# A minibinder for a Caulobacter SGNH hydrolase-type esterase

The target is an SGNH hydrolase-type esterase domain-containing protein from Caulobacter sp. Root655.

Target sequence: MKAINLGGGGKASPWGVSMLPRVVAARPDIVLVEFSVNDADIRLGVSLEQSRANARRIVDELKRRCPGVRICLMTMSPVLGVKALLRPMLGAYYDVWRAVAAESRVELIDIYPLWRRQSAARLRAMIPDGTHPTDAAALAITLPAVEHALSR

Starting binder: MRRRSLRIVVLNLFSASRRGRRRTSRNFLALARRVFPGVDVELIVLSADDDAGVTATVDDDGVLRLDFR

In silico complex, binder last:
């Protein structure tokens, strides 16, 4: 029996590219895309150059196949503890996705700075496994930023 | 007939756990309804457990509706 996938484990930008036909088939009005935190995981083998190319391909394909679609690229929370050791260049991956948003003239929802305002003790409580914020933390930080961006 | 729904695709934004994904989808849909009042919002969450690339909506009771295309 194959293990049931419980979420974003192993879900980096190459998977995002493979999902493009399904995204296009959904005929979206708005697409929110975040892969930068997982692209940074050295176990997944996604270089900065590949992360940039995948981000550009996702944007370019969506613009071409879904005219008028609103595309929002995103950064995400810090990563803590052991999980941070697996992502030694996390900031550089966030910078790649910020740069692609600017160069492609699509929206950016830059979550990372909002999380960095929190104290180290609060971050440890809010991200107990080092990578996945609690639902309460997401409600307090991530979702209000998304709401503000979508309201524009 | 005028457009009846707004389709929002969320690619890889949710929790790794199934319980966390369900809760986050509910909260995101509530957020989308605040931003787009009076519009039917379809939230489509694509993850590794969405083998068919289906659309998913969360209604007022938190029930996911899947629509295959």
């Amino acid at each position: 029996m194959k293990a049931i996938n419980l979420g974003g484990g192993g879900k980096a930008s190459p998977w995002g590219v493979s999902m493009l036909p399904r995204v296009v088939a959904a005929r979206p009005d708005i697409v929110l895309v975040e892969f930068s935190v997982n692209d940074a995981d050295i176990r997944l083998g996604v270089s900065l150059e590949q992360s940039r190319a995948n981000a550009r391909r996702i944007v370019d394909e969506l613009k071409r196949r879904c005219p008028g679609v609103r595309i929002c690229l995103m950064t995400m929370s810090p990563v803590l503890g052991v999980k941070a050791l697996l992502r030694p260049m996390l900031g550089a991956y966030y910078d790649v996705w910020r740069a692609v948003a600017a160069e492609s003239r699509v929206e950016l929802i830059d979550i990372y700075p909002l999380w960095r305002r929190q104290s180290a003790a609060r971050l440890r409580a809010m991200i107990p496994d080092g990578t996945h914020p609690t639902d309460a933390a997401a409600l307090a930080i991530t979702l209000p930023a998304v709401e503000h961006a979508l309201s524009r | 007939m005028r457009r009846r729904s707004l389709r929002i695709v969320v690619l890889n934004l949710f929790s790794a756990s199934r319980r966390g994904r369900r809760r986050t989808s509910r909260n995101f849909l509530a957020l989308a309804r605040r931003v787009f009042p009076g519009v039917d919002v379809e939230l489509i969450v694509l993850s590794a457990d969405d083998d068919a690339g289906v659309t998913a909506t969360v209604d007022d009771d938190g029930v996911l509706r899947l629509d295959f295309r």

Every structure and binding effect described here is a computational prediction, not a measurement.

## The binder's helix and second strand

The first mutant is R21K/L46V. Binder Arg21 only grazes target Asn5, while Leu46 rests on target Met19, Arg22 and Val23. The pair is predicted to be neutral, so the starting binder remains the parent sequence. In a shifted pose, Lys21 has no stable partner and Val46 meets target Trp15 and Met19, suggesting that this greasy patch tolerates a smaller aliphatic residue.

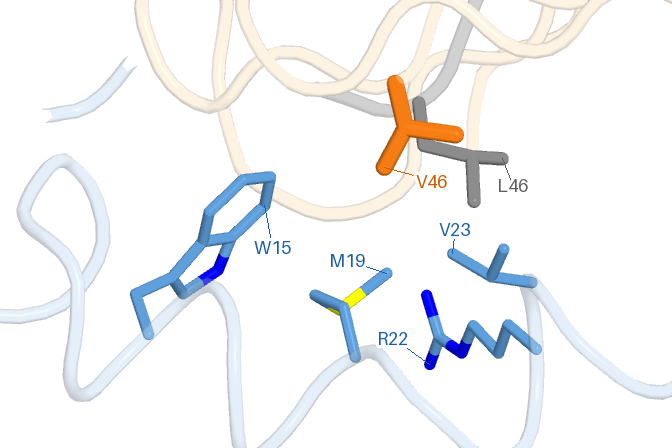
L46V beside target Trp15, Met19, Arg22 and Val23, with the old side chain gray, the new one orange and target residues blue. Throughout, dashed lines are the polar contacts of just the one model drawn; only those that persist from model to model count as bonds in the text.

In G20Q/A48G, the binder's Gly20 starts out just within reach of target Asp135, and Ala48 lies against target Lys11. Predicted affinity rises sharply, and this becomes the parent sequence. Gln20 hydrogen-bonds to target Asp135 and the backbone of Pro133, while Gly48 makes only glancing contacts. The new bonds are the likelier cause, though neither change is tested alone.

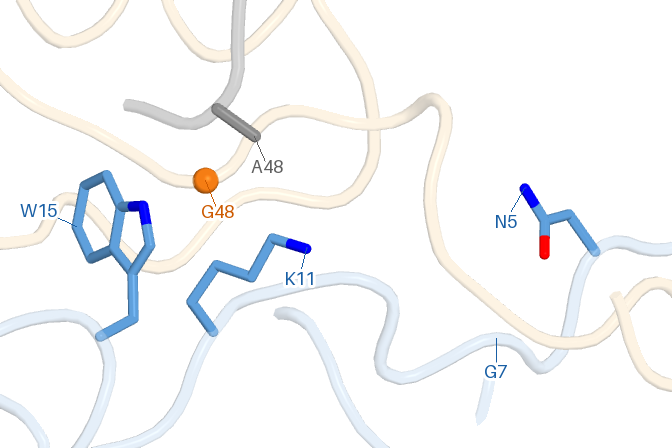
A48G near target Asn5, Gly7, Lys11 and Trp15.

## The first strand and the loop after the second

L11M/F36E alters binder Leu11, which sits against target Trp15, Val23 and Phe35, and Phe36, which covers target Ile30 and Leu150. It scores far below the parent sequence. The pose moves, and Met11 keeps its backbone pairing, but Glu36 finds no partner. A carboxylate is probably a poor substitute for a ring on this nonpolar surface.

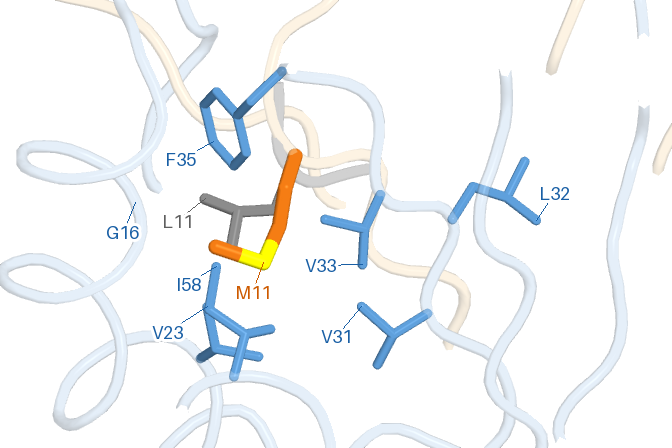
L11M among target Gly16, Val23, Val31, Leu32, Val33, Phe35 and Ile58.

Next comes S47Y/A56W, where binder Ser47 brushes target Trp15 and Ala56 has no lasting contact. The mutant is predicted to be strongly deleterious. Trp56 reaches target Arg22 and Tyr47 gains nothing, while binder Val9, Phe14 and Leu46 each lose some packing. The bulky rings may disturb how the binder sits.

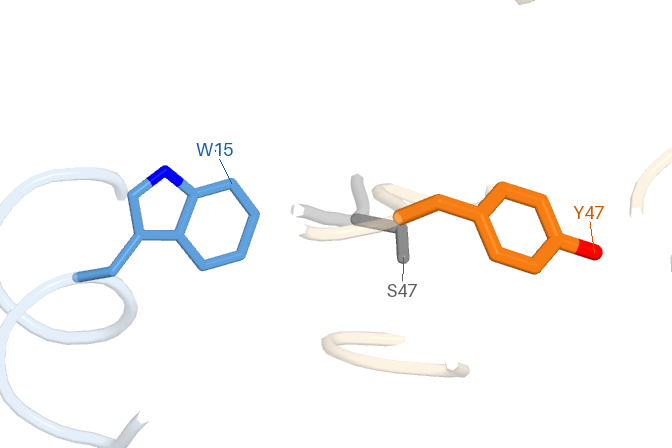
S47Y beside target Trp15.

V9I/A52V enlarges two binder residues: Val9, which pairs with a target strand and touches Val23, Pro28 and Val31, and Ala52, which has no regular partner. Predicted affinity falls. Ile9 keeps the same neighbors and Val52 gains none, so the contacts leave the drop unexplained.

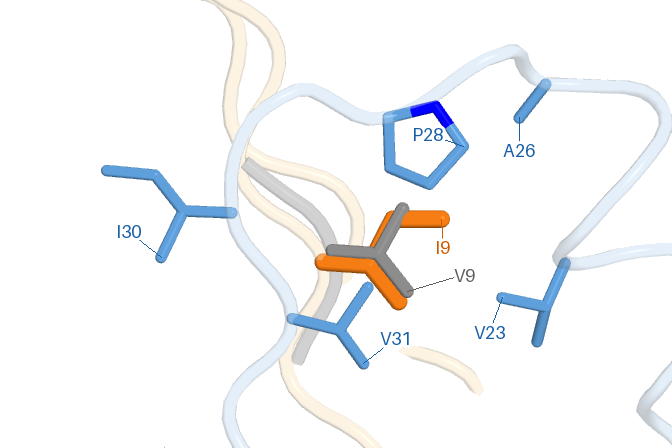
V9I with target Val23, Ala26, Pro28, Ile30 and Val31.

## The helix and its flanking loops

Before the changes S15V/L31V, binder Ser15 makes a backbone hydrogen bond to target His132, and Leu31 lies on target Leu143 and Glu147. The mutant scores above the parent sequence and replaces it. Val15 only skims target His132 and Val31 retains just Glu147, so the contacts offer no explanation for the gain.

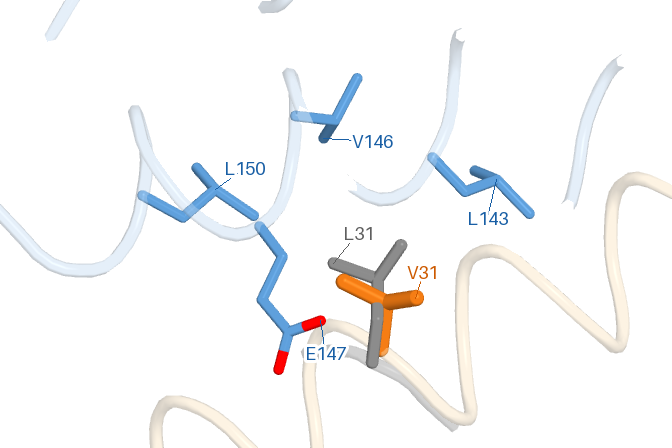
L31V facing target Leu143, Val146, Glu147 and Leu150.

L6A/S25R/L46G/S47A follows. In the parent sequence, binder Leu6 leans on target Asp29, Ser25 hydrogen-bonds to target Asn5, Leu46 touches target Leu6 and Met19, and Ser47 pairs with target Gly8 through the backbone. Predicted affinity falls steeply. Arg25 reaches target Ala3, but the other new residues make only faint contact. Lost leucine packing and lost hydrogen bonds probably both contribute.

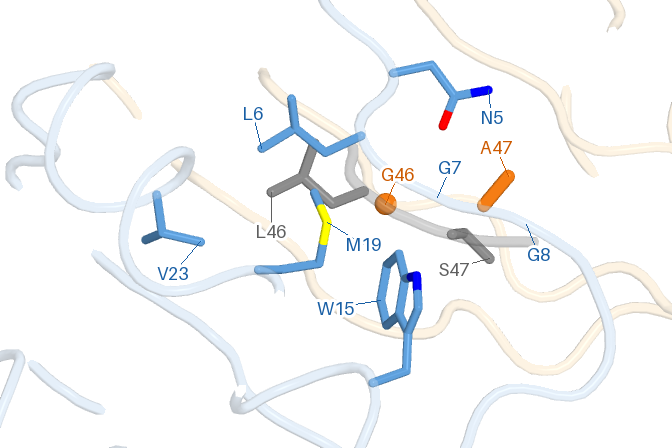
L46G/S47A near target Asn5, Leu6, Gly7, Gly8, Trp15, Met19 and Val23.

F14K/S25F replaces binder Phe14, nestled among target Val37, Asn38, Met76, Thr131, His132 and Pro133, and Ser25, the partner of target Asn5. The combination is predicted to be deleterious. In the altered pose, Phe25 has no firm contact, and Lys14 keeps only target His132 while approaching the like charge of Arg87. That pocket appears to suit a ring better than a cation.

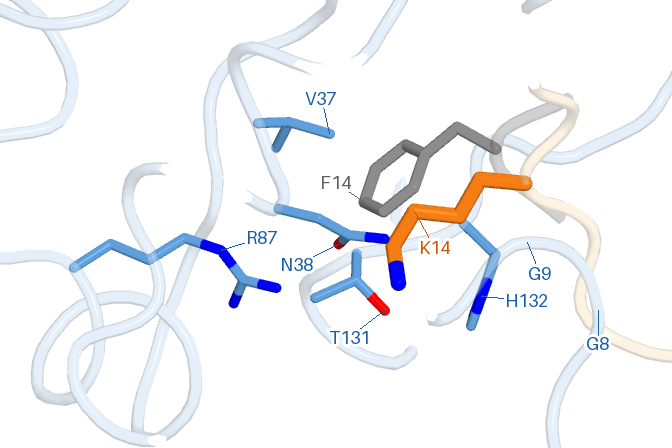
F14K with target Gly8, Gly9, Val37, Asn38, Arg87, Thr131 and His132.

## The paired strand and the end of the helix

In L6I/R7A/I8A/A16E, the original binder residues touch target Asp29 (Leu6), Ile30 (Ile8) and His132 (Ala16), while Arg7 hydrogen-bonds to target Ala26, Asp29 and Ile30. The score is far below that of the parent sequence, and no reliable pose emerges. Trimming side chains to alanine may weaken the strand that pairs with the target, but the cause cannot be isolated.

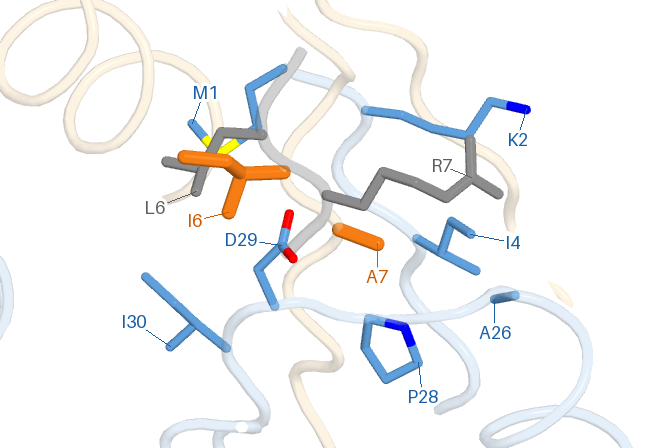
R7A and L6I near target Met1, Lys2, Ile4, Ala26, Pro28, Asp29 and Ile30.

V35S/V45L/D49N/D51H spans the helix and second strand. Binder Val35 contacts target Glu147, Leu150 and Ser151, Val45 and Asp49 make backbone bonds to the target's N-terminal stretch, and Asp51 is unengaged. The predicted effect is strongly deleterious. Ser35 holds only target Leu150, the backbone bonds at 45 and 49 disappear, and His51 adds nothing. Either loss could matter.

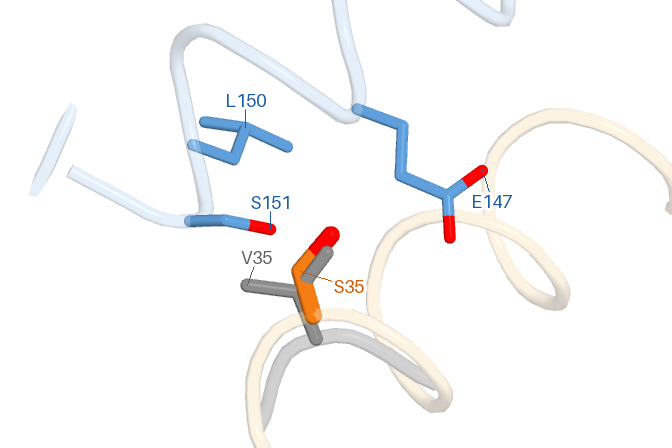
V35S beside target Glu147, Leu150 and Ser151.

With F36Y/V41A/D50S/V58K, the main contact involved is binder Phe36 on target Ile30 and Leu150. Val41 grazes target Met1 and Lys2, and Asp50 and Val58 have no stable partners. Predicted affinity drops a long way, even though Tyr36 gains hydrogen bonds to target Arg70 and the Leu150 backbone. The other new residues make no lasting contact, and losing two strand valines might unsettle the binder's own fold.

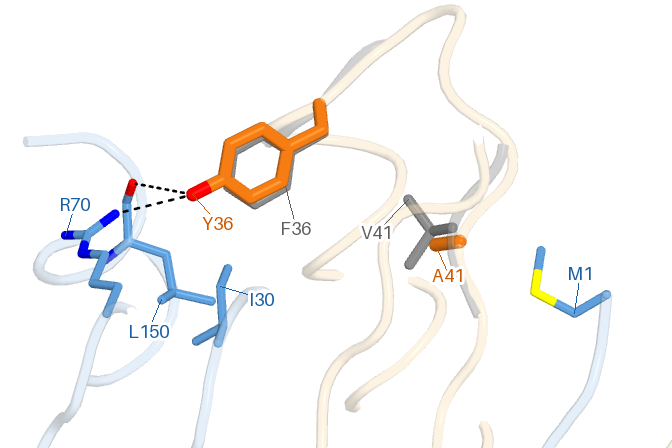
F36Y and V41A with target Met1, Ile30, Arg70 and Leu150.

R7H/V9N/Q20E/D50R changes the binder's strand-pairing Arg7 and Val9, the Gln20 that bonds to target Pro133 and Asp135, and the unengaged Asp50. This mutant scores far below the parent sequence, and its placement is uncertain. Plausibly, Asn9 is too polar for its nonpolar site and Glu20 repels target Asp135.

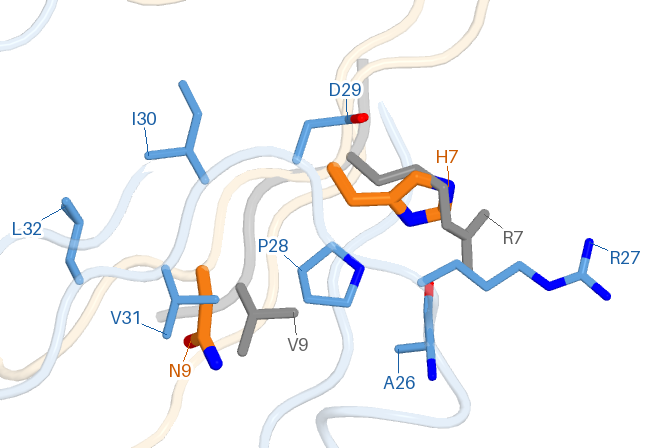
R7H and V9N along target Ala26, Arg27, Pro28, Asp29, Ile30, Val31 and Leu32.

R7P/I8V concerns binder Arg7, paired with target Asp29 and Ile30, and Ile8, whose side chain lies on that same Ile30. Predicted affinity falls greatly, with no trustworthy pose. Proline lacks a backbone NH and could break the pairing. Yet alanine and histidine at 7 also accompany a lost pose, so the long basic side chain may matter too.

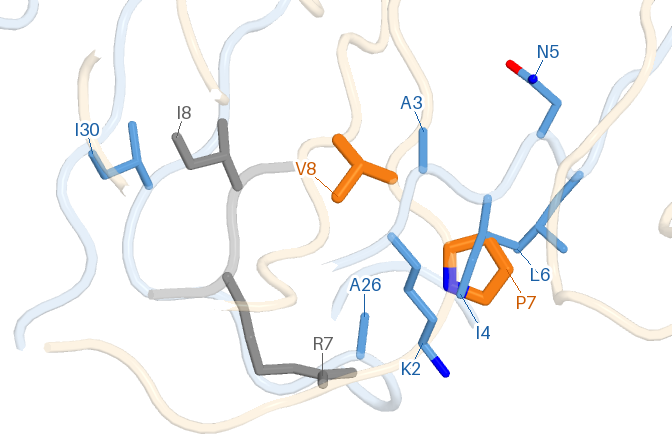
R7P/I8V laid onto the parent sequence's pose, near target Lys2, Ala3, Ile4, Asn5, Leu6, Ala26 and Ile30.

## The helix face and the neighboring strands

The next mutant is T24R/F28L/L46I/G53S. Binder Thr24 hardly reaches target Asp135, Phe28 touches target Leu32, Leu143 and Val146, Leu46 meets target Leu6 and Met19, and Gly53 has no partner. It is predicted to be beneficial and becomes the parent sequence.

As the pose adjusts, Arg24 forms a salt bridge with target Asp135, bonds to the Pro133 backbone and rests on Ala138. Ile46 spreads over target Trp15, Met19, Arg22 and Val23, and binder Arg4 gains a salt bridge to target Asp29. These gains presumably outweigh the reduced packing of Leu28 and the loss of Gln20's hydrogen bond to target Asp135.

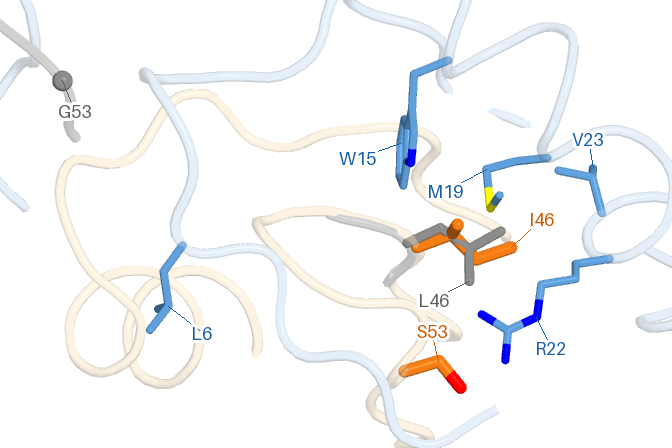
L46I and G53S with target Leu6, Trp15, Met19, Arg22 and Val23.

In V15S/Q20G/R24T/V31L, the outgoing binder residues are Val15, near target His132, Gln20 and Arg24, both on target Pro133 and Asp135, and Val31, on target Leu143 and Glu147. The mutant scores far below the parent sequence. The pose shifts, and positions 15 and 31 keep their partners, but Gly20 and Thr24 give up the polar bonds. This supports the inference that the site around target Asp135 matters.

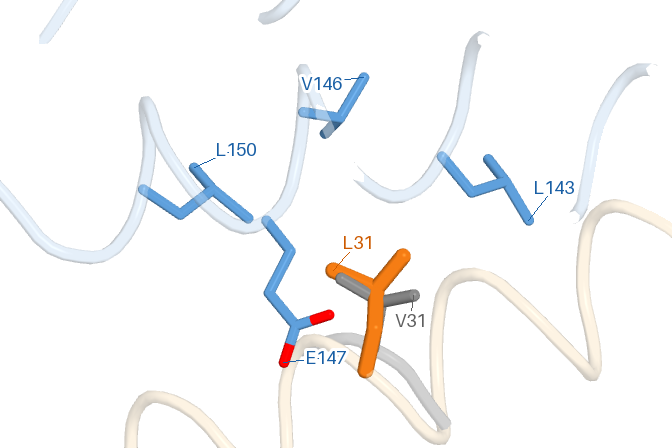
V31L facing target Leu143, Val146, Glu147 and Leu150.

R7K/V9F/L11M/A16G alters binder Arg7, Val9 and Leu11, which pair along target residues 29 to 34, and Ala16, which touches target His132. Predicted affinity falls sharply. The pairing survives, but the pose shifts, Gly16 loosens its contact, and binder Phe14 loses target Val37, Asn38 and Met76. The new strand side chains may pull that ring out of place.

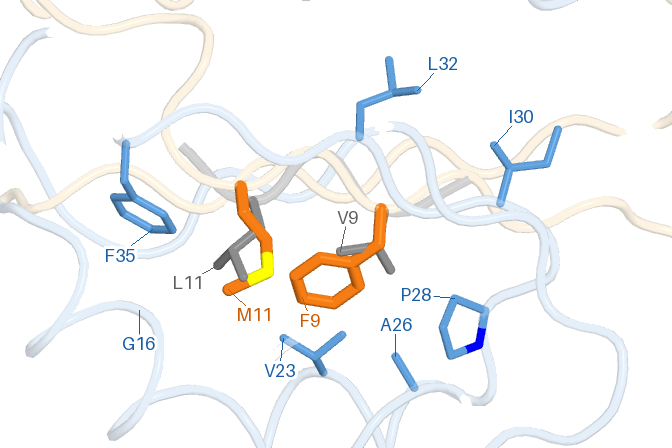
L11M and V9F with target Gly16, Val23, Ala26, Pro28, Ile30, Leu32 and Phe35.

## The loop after the helix and the fourth strand

D40P/F68D replaces two binder residues without stable target contacts. The prediction is neutral, and the parent sequence stays. Neither new residue engages the target, which probably explains the tolerance.

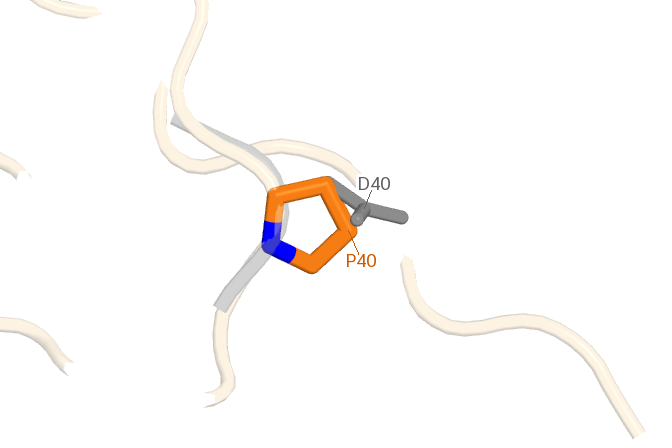
D40P, with no target residue close enough to draw.

V63G/R65S changes two fourth-strand binder residues that also lack regular partners. It scores level with the parent sequence, which is kept. Gly63 and Ser65 merely brush target Lys2 and Asn5, apparently too lightly to matter.

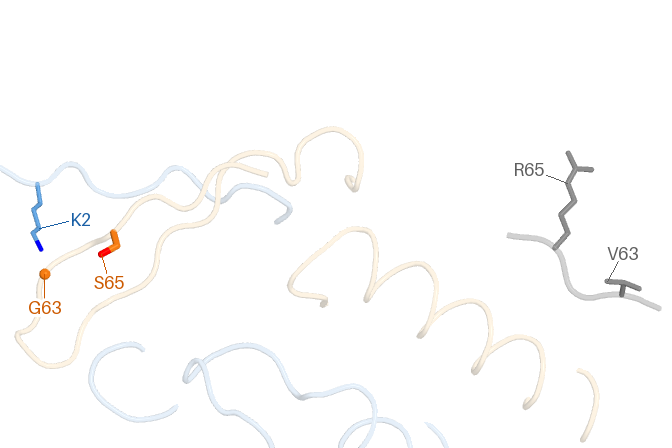
R65S and V63G near target Lys2, with the old binder laid onto the new pose.

## What the target wants from a binder

The best design carries S15V/G20Q/T24R/F28L/L31V/L46I/A48G/G53S. It scores far above the starting binder, and its interface is predicted with confidence.

Final binder: MRRRSLRIVVLNLFVASRRQRRRRSRNLLAVARRVFPGVDVELIVISGDDDASVTATVDDDGVLRLDFR

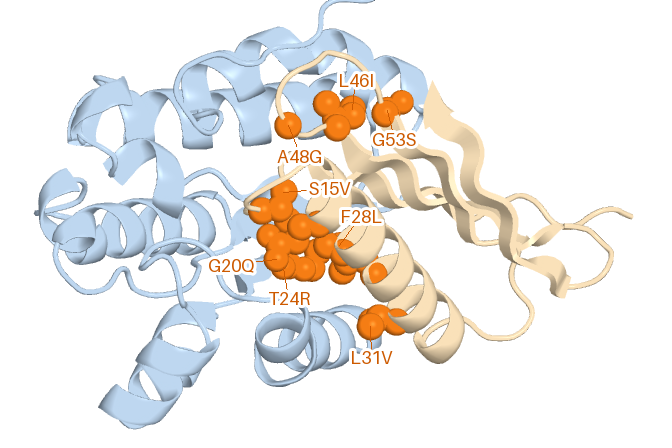
The final complex, with the target pale blue, the binder pale orange and side chains that differ from the start as orange spheres.

Because the changes come in groups, single-residue preferences are inferences. The predictions favor a binder strand, Arg7 to Leu11, paired with target residues 29 to 34, keeping arginine at 7 and aliphatic Ile8, Val9 and Leu11. They also favor an aromatic at 14 in the pocket by target Met76 and His132, and a branched aliphatic at 46 on target Trp15, Met19 and Val23.

On the binder's helix, the predictions favor long hydrogen-bond donors, Gln20, Arg23 and Arg24, around target Asp135 and Pro133. Farther along, nonpolar Leu28, Val31, Val35 and Phe36 cover target Leu143, Glu147, Leu150 and Ile30, while Arg34 forms a salt bridge with target Glu147.

They disfavor proline or altered side-chain bulk in the paired strand, charge at binder 14 or 36, an acid facing target Asp135, large rings at 47 and 56 together, and stripping the side chain from 46. Binder positions 40, 63, 65 and 68 appear tolerant, but distance from the target does not guarantee that a change is harmless.